Changing an antibody Fv against a bacterial nucleotidyltransferase domain

The surface this antibody Fv covers is a helix near the N terminus of a bacterial nucleotidyltransferase domain-containing protein, plus the neighbouring strands and C-terminal loop. All structures and effects here come from computation, not experiment.

Target: MILKNLDPELINEIVQRLVNALKPEKIYLFGSHAYGQPNDDSDVDLLIVVEDTDIPNRKKADDGYHALSGLLLPAEIKVVKQAEFDKRSKWLNSIERVVSEKGKTLYVRYG

Starting binder: VH: QVQLVQSGAEVKKPGSSVKVSCKASGYTFKYFDMNWVRQAPGQGLEWMGRVITGTDDTDYAEKFKKRVTITADKSTSTAYMELSSLRSEDTAVYYCARLNFYYQAFDYWGQGTLVTVSS VL: EIVLTQSPDFQSVTPKEKVTITCSANSAVEELYWYQQKPDQSPKLWVHGTSTLESGVPSRFSGSGSGTDFTLTINSLEAEDAATYYCHHNGDYPVTFGGGTKVEIK

Predicted starting complex, target first:
């Protein structure tokens, strides 16, 4: 799968901003930009795995959207805790399963 | 046009240190991780570590963790790799390589820096 | 640590014949990458995403595979294809490369 419609500078900027803001365990690209035929109107769909904390996923997602402020692109961010991702990726009918099987890994924290 | 230009070849004595530079141009330096890979004469490629240029966080291969320091200077768009306590088996060509997060691959490499460790 | 095992280490092949290089991982990887390196040169990204040829790579090259088993094929070897080929993954750390496959013209 080739991401022909995304500027390499833009996708790398997105990753660096999200890493700085969220300190994620992993960032996945999914949807049409990962395994479809994207167009100019396609959202950039990101699933972000974060370490287990008491901070709500929605709060982390808001932090992610704030980190991408000023970029002129339609983005959708979903944040999930590591334990929830590990559990739900084994379900037949979850976005976590689809992402684990078809998503494109953009970032992995070492250690 | 992306370019990674490394500092020149060095001859070092055992026990000393070497610091290799990698000057980047043609792209926004802080958006791409910089990696260091070495190649001993007649041998394969060996990943040493990386710096995440946006955060300055580093990850090192276990083999090098106690001897390597990788840094980035965003103001000069230059990455550095310093290897200490040099031994003869550290004789190698040292490459910097830019990670493209989308491809998950090293899409541009420096020209390489030969470091020769001999007494 | 993901270990990539390339086979063979070395091939000497008659021009126009097929070259097959394999790369086997000790655990599944999402995608595999291939680099071409000529003597005294830096490696060049040759194939990304398992099967996508980089710009300027001749169509006689093809990459395939999934899970733990991957292949780089040169369907009809040309003189300029003599080089060492490395497989690589970047889905987990440490980043590792295969040991390389040196291809020569017989």

Binder residues carry HC (heavy chain) or LC (light chain), numbered sequentially along each chain. Unprefixed residues are the target's.

The first variant puts isoleucine in place of LC Glu30, which hydrogen bonds to the backbone and side chain of Thr105. Once this change is made, the binder is predicted to bind far more loosely. No reliable binding pose emerges, possibly because isoleucine removes a polar anchor. The starting design remains the current lead.

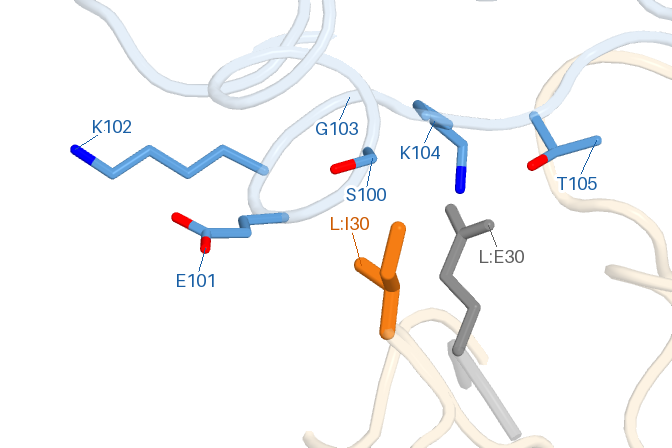
Isoleucine (orange) in place of LC Glu30 (gray), with target residues including Lys104 and Thr105 in blue. Here and below, any dashes link polar atoms that lie close in one sampled model; the discussion ignores those that don't recur across predictions.

The next has tyrosine in place of HC Gly54, whose backbone hydrogen bonds to Gln16, and leucine in place of HC Tyr102, which touches Leu3, Leu29 and Lys104 and bonds to the Lys104 backbone. The verdict on this pair: probable improvement, and a new current lead. HC Tyr54 lies against Gln16, Arg17 and Asn20, while HC Leu102 settles among Leu3, Leu6, Pro8 and Ile11. Broader helix coverage, a better hydrophobic fit or both could be responsible.

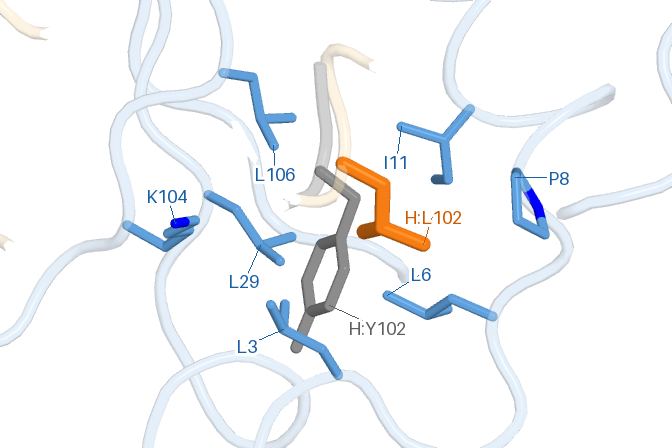
Leucine in place of HC Tyr102, near Leu3, Leu6, Pro8 and Ile11.

Glycine in place of HC Phe32 removes a ring that rests on Glu9 and Asn12. When this is applied, predicted binding weakens sharply. The variant finds no convincing pose, which suggests the ring supports the helix contact or the shape of its own loop.

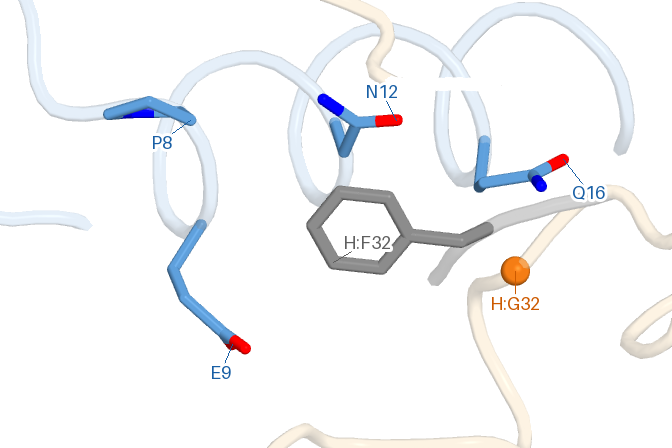
Glycine in place of HC Phe32, overlaid on the earlier design's pose, near Glu9 and Asn12.

Isoleucine in place of HC Asp33 replaces a hydrogen bond partner of Gln16. Edited this way, the binder is expected to bind much less strongly. There is no dependable pose to inspect, but a branched hydrocarbon is probably a poor neighbour for the glutamine amide.

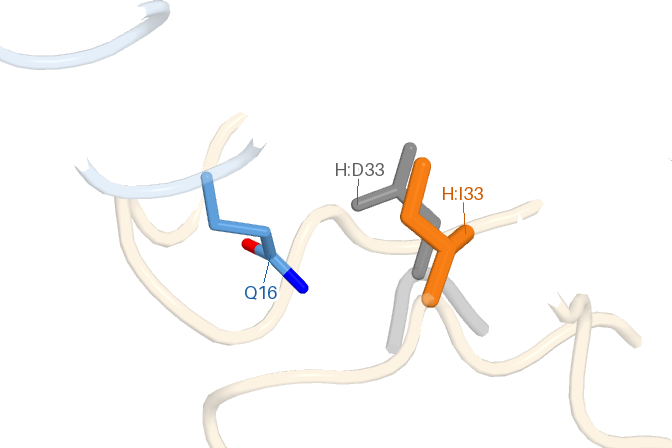
Isoleucine in place of HC Asp33, beside Gln16.

Next comes lysine in place of HC Tyr31, which lies on Asn12 and Glu13, hydrogen bonds to Glu13 and uses its backbone to bond to Gln16. With lysine there, the modelled binder holds the target more loosely. Lysine forms salt bridges with Glu9 and Glu13, but these apparently do not repay the lost Asn12 and Gln16 contacts.

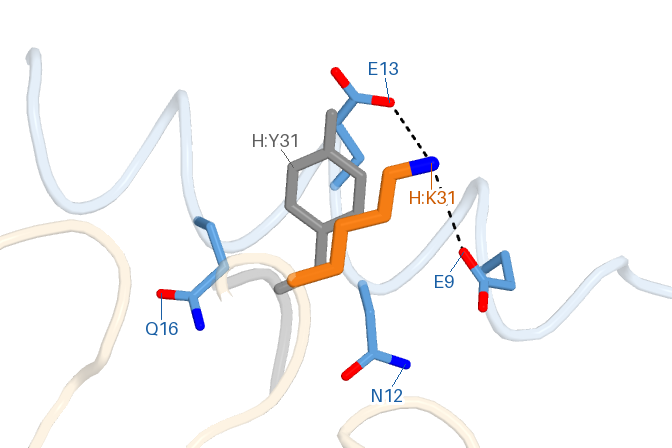
Lysine in place of HC Tyr31, near Glu9, Asn12, Glu13 and Gln16.

Another variant combines isoleucine in place of HC Leu102, on the hydrophobic patch around Leu6, with phenylalanine in place of LC Asp92, which grazes Val108. The effect on binding: probable impairment. Isoleucine reaches the same four residues, phenylalanine finds no lasting partner, and LC Glu30 loses its packing against Thr105. Either change could be the cause.

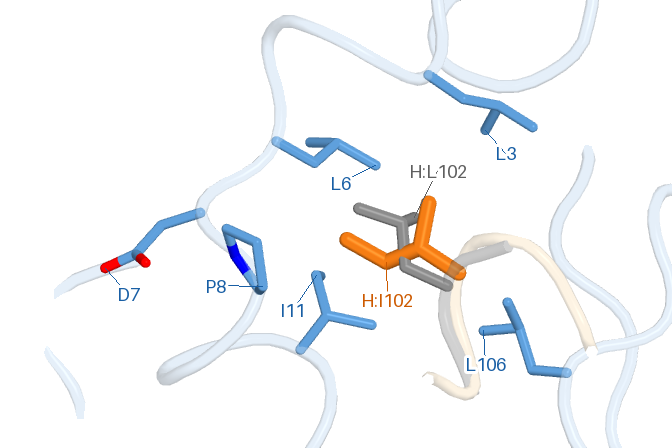
Isoleucine in place of HC Leu102, near Leu3, Leu6, Pro8 and Ile11.

Lysine in place of LC Gly91 alters a position that only brushes Lys26 and Val108. When it is applied, contact with the target should weaken. The lysine merely skims Val108, so the contacts explain little, though a positive charge near Lys26 may be unwelcome.

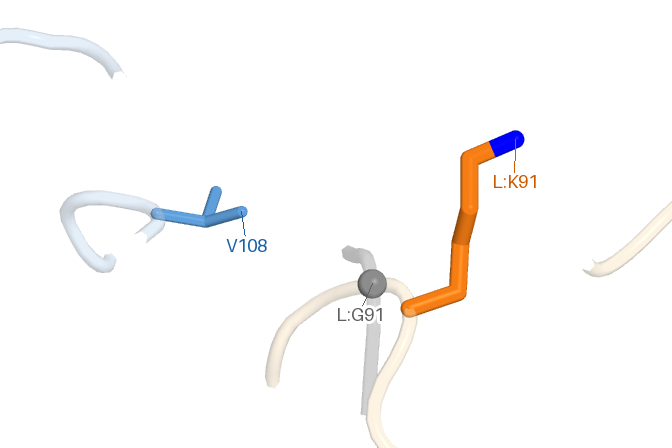
Lysine in place of LC Gly91, beside Val108.

Phenylalanine in place of HC Gln104 replaces a residue that sits against Thr105 and Leu106 and hydrogen bonds to the Leu106 backbone. So edited, the binder is predicted to bind more strongly, and it becomes the current lead. The ring spans Thr105 through Val108, and that wider coverage of the strand plausibly outweighs the lost bond. Among other shifts, LC Glu30 trades Thr105 contacts for a salt bridge with Lys26 and a hydrogen bond to Tyr28.

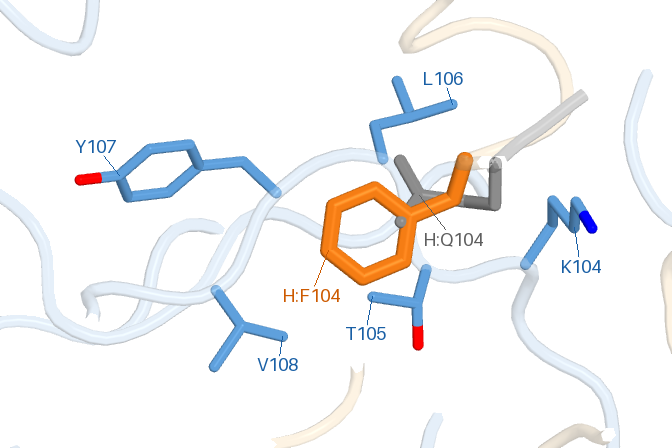
Phenylalanine in place of HC Gln104, along Lys104 through Val108.

Phenylalanine in place of HC Tyr31 takes the hydroxyl off the ring that covers Asn12 and bonds to Glu13. Once this change is made, the binder is expected to bind about as before, and the current lead stays. The Glu13 hydrogen bond disappears while the packing and the bond to Gln16 survive, so the hydroxyl seems dispensable.

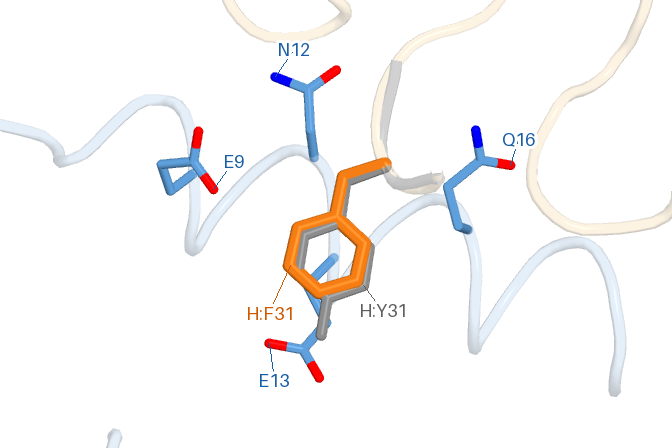
Phenylalanine in place of HC Tyr31, near Asn12, Glu13 and Gln16.

Valine in place of HC Tyr31, which contacts Asn12, Glu13 and Gln16, comes with phenylalanine in place of HC Tyr54, which now rests on Gln16 and Asn20. Together on this target: probable impairment. Both new residues keep the local packing, but the Glu13 bond goes, as do contacts elsewhere with Tyr28, Leu106 and Tyr110. Valine may be a poor substitute for a ring, although neither change is tested alone.

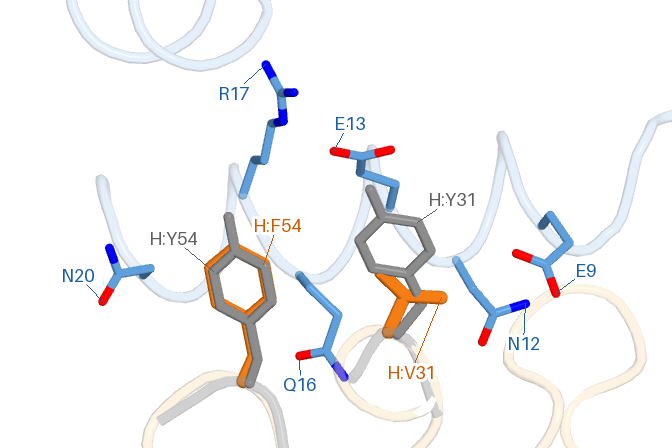
Valine in place of HC Tyr31 and phenylalanine in place of HC Tyr54, near Asn12, Glu13, Gln16 and Asn20.

Glutamate in place of HC Phe104 swaps out the ring lying along Thr105 through Val108. When this is applied, contact with the target should weaken. Like the original glutamine, glutamate bonds to the Leu106 backbone but misses Tyr107 and Val108, and LC Glu30 leaves Lys26 and Tyr28 for Thr105. Coverage again appears to matter more than that bond.

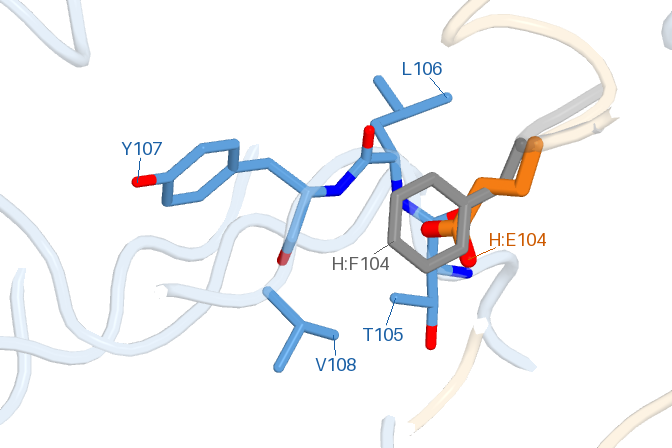
Glutamate in place of HC Phe104, along Thr105 through Val108.

Histidine in place of HC Phe101 changes a ring touching Asn12, Val15, Gln16, Leu106 and Tyr107, with its backbone bonded to Asn12. With this change, the binder is predicted to bind more strongly and takes over as the current lead. Histidine keeps the Asn12 and Val15 contacts and hydrogen bonds to both Gln16 and the Leu106 backbone. Its two ring nitrogens likely suit this polar gap between helix and strand. HC Arg50 also gains a bond to the Val108 backbone, and LC Glu31 one to Thr105.

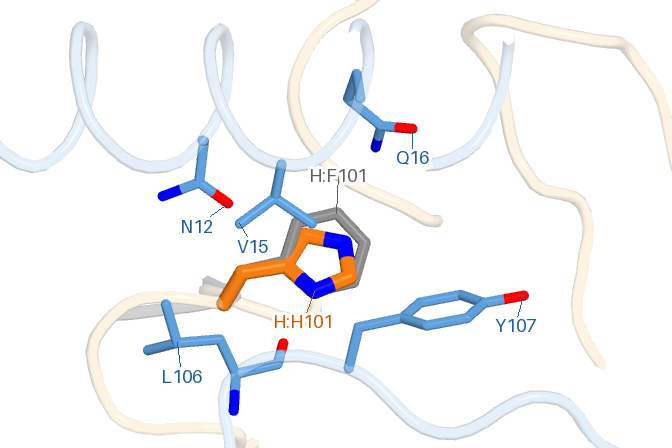
Histidine in place of HC Phe101, among Asn12, Val15, Gln16, Leu106 and Tyr107.

Asparagine in place of LC Thr52 alters a residue that scarcely reaches Met1. Once it is in, computed binding is about the same, and the change is not kept. Asparagine only grazes Lys104, so the position is probably too peripheral to matter much.

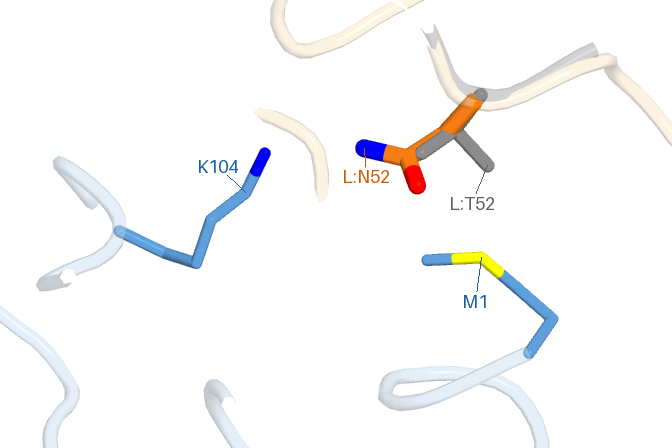
Asparagine in place of LC Thr52, near Met1 and Lys104.

Glutamine in place of HC Tyr103, which has no consistent target contact, is paired with glycine in place of LC Asp92, which now brushes Tyr110. The call for this pair: probably a wash, leaving the current lead unchanged. Glutamine also lacks a steady partner and glycine just skims Val108 and Tyr110, so little seems to be at stake.

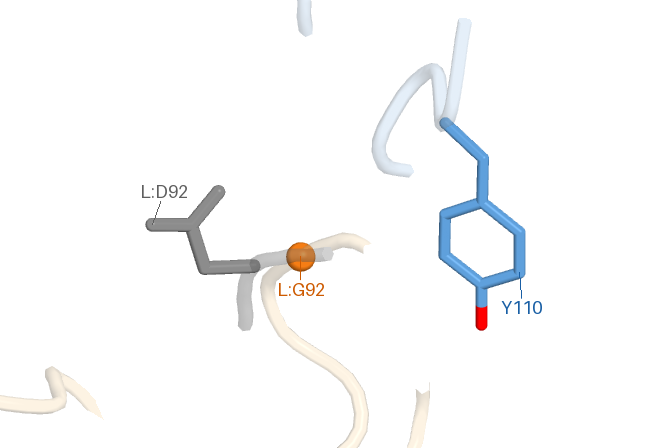
Glycine in place of LC Asp92, beside Tyr110.

Arginine in place of HC Leu99 changes a residue in faint contact with Asn12. When it is applied, predicted binding weakens greatly. Arginine hardly meets Asn12 either, but HC Arg50 loses its bond to Val108, and LC Glu30 loses Lys26 and Tyr28. The bulky charge may act indirectly, by disturbing the binding loops.

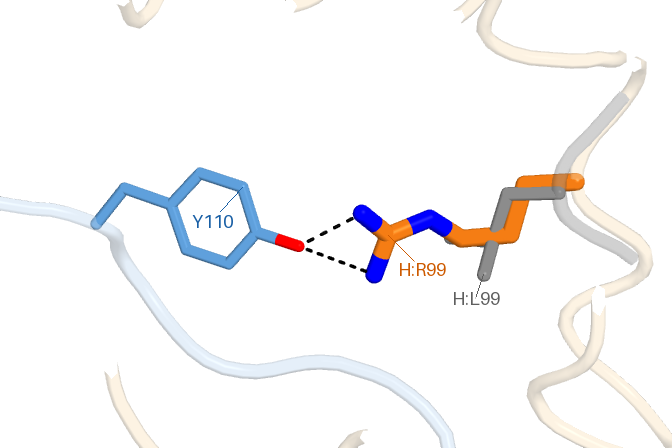
Arginine in place of HC Leu99, shown with Tyr110.

The best design overall carries HC Tyr54, HC His101, HC Leu102 and HC Phe104. It has a confidently modelled interface and is predicted to bind far better than the start.

Final binder: VH: QVQLVQSGAEVKKPGSSVKVSCKASGYTFKYFDMNWVRQAPGQGLEWMGRVITYTDDTDYAEKFKKRVTITADKSTSTAYMELSSLRSEDTAVYYCARLNHLYFAFDYWGQGTLVTVSS VL: EIVLTQSPDFQSVTPKEKVTITCSANSAVEELYWYQQKPDQSPKLWVHGTSTLESGVPSRFSGSGSGTDFTLTINSLEAEDAATYYCHHNGDYPVTFGGGTKVEIK

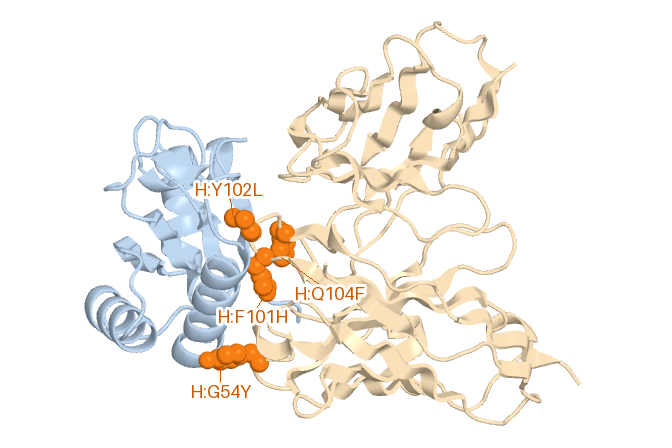
The final complex, with the target pale blue, the binder pale orange and the changed side chains as orange spheres.

On this target, the predictions favor a binder that holds helix and strand together: a hydrogen-bonding ring at HC 101 between Gln16 and Leu106, and an aromatic at HC 104 along the strand. Leucine at HC 102 on the hydrophobic patch and tyrosine at HC 54 on the helix are favored as a pair. The predictions also favor keeping aromatics at HC 31 and HC 32 and acidic residues at HC 33 and LC 30. They disfavor trading those rings for charges or glycine, making the acidic anchors hydrophobic, and adding long positive side chains at HC 99 or LC 91, even though both positions hardly meet the target.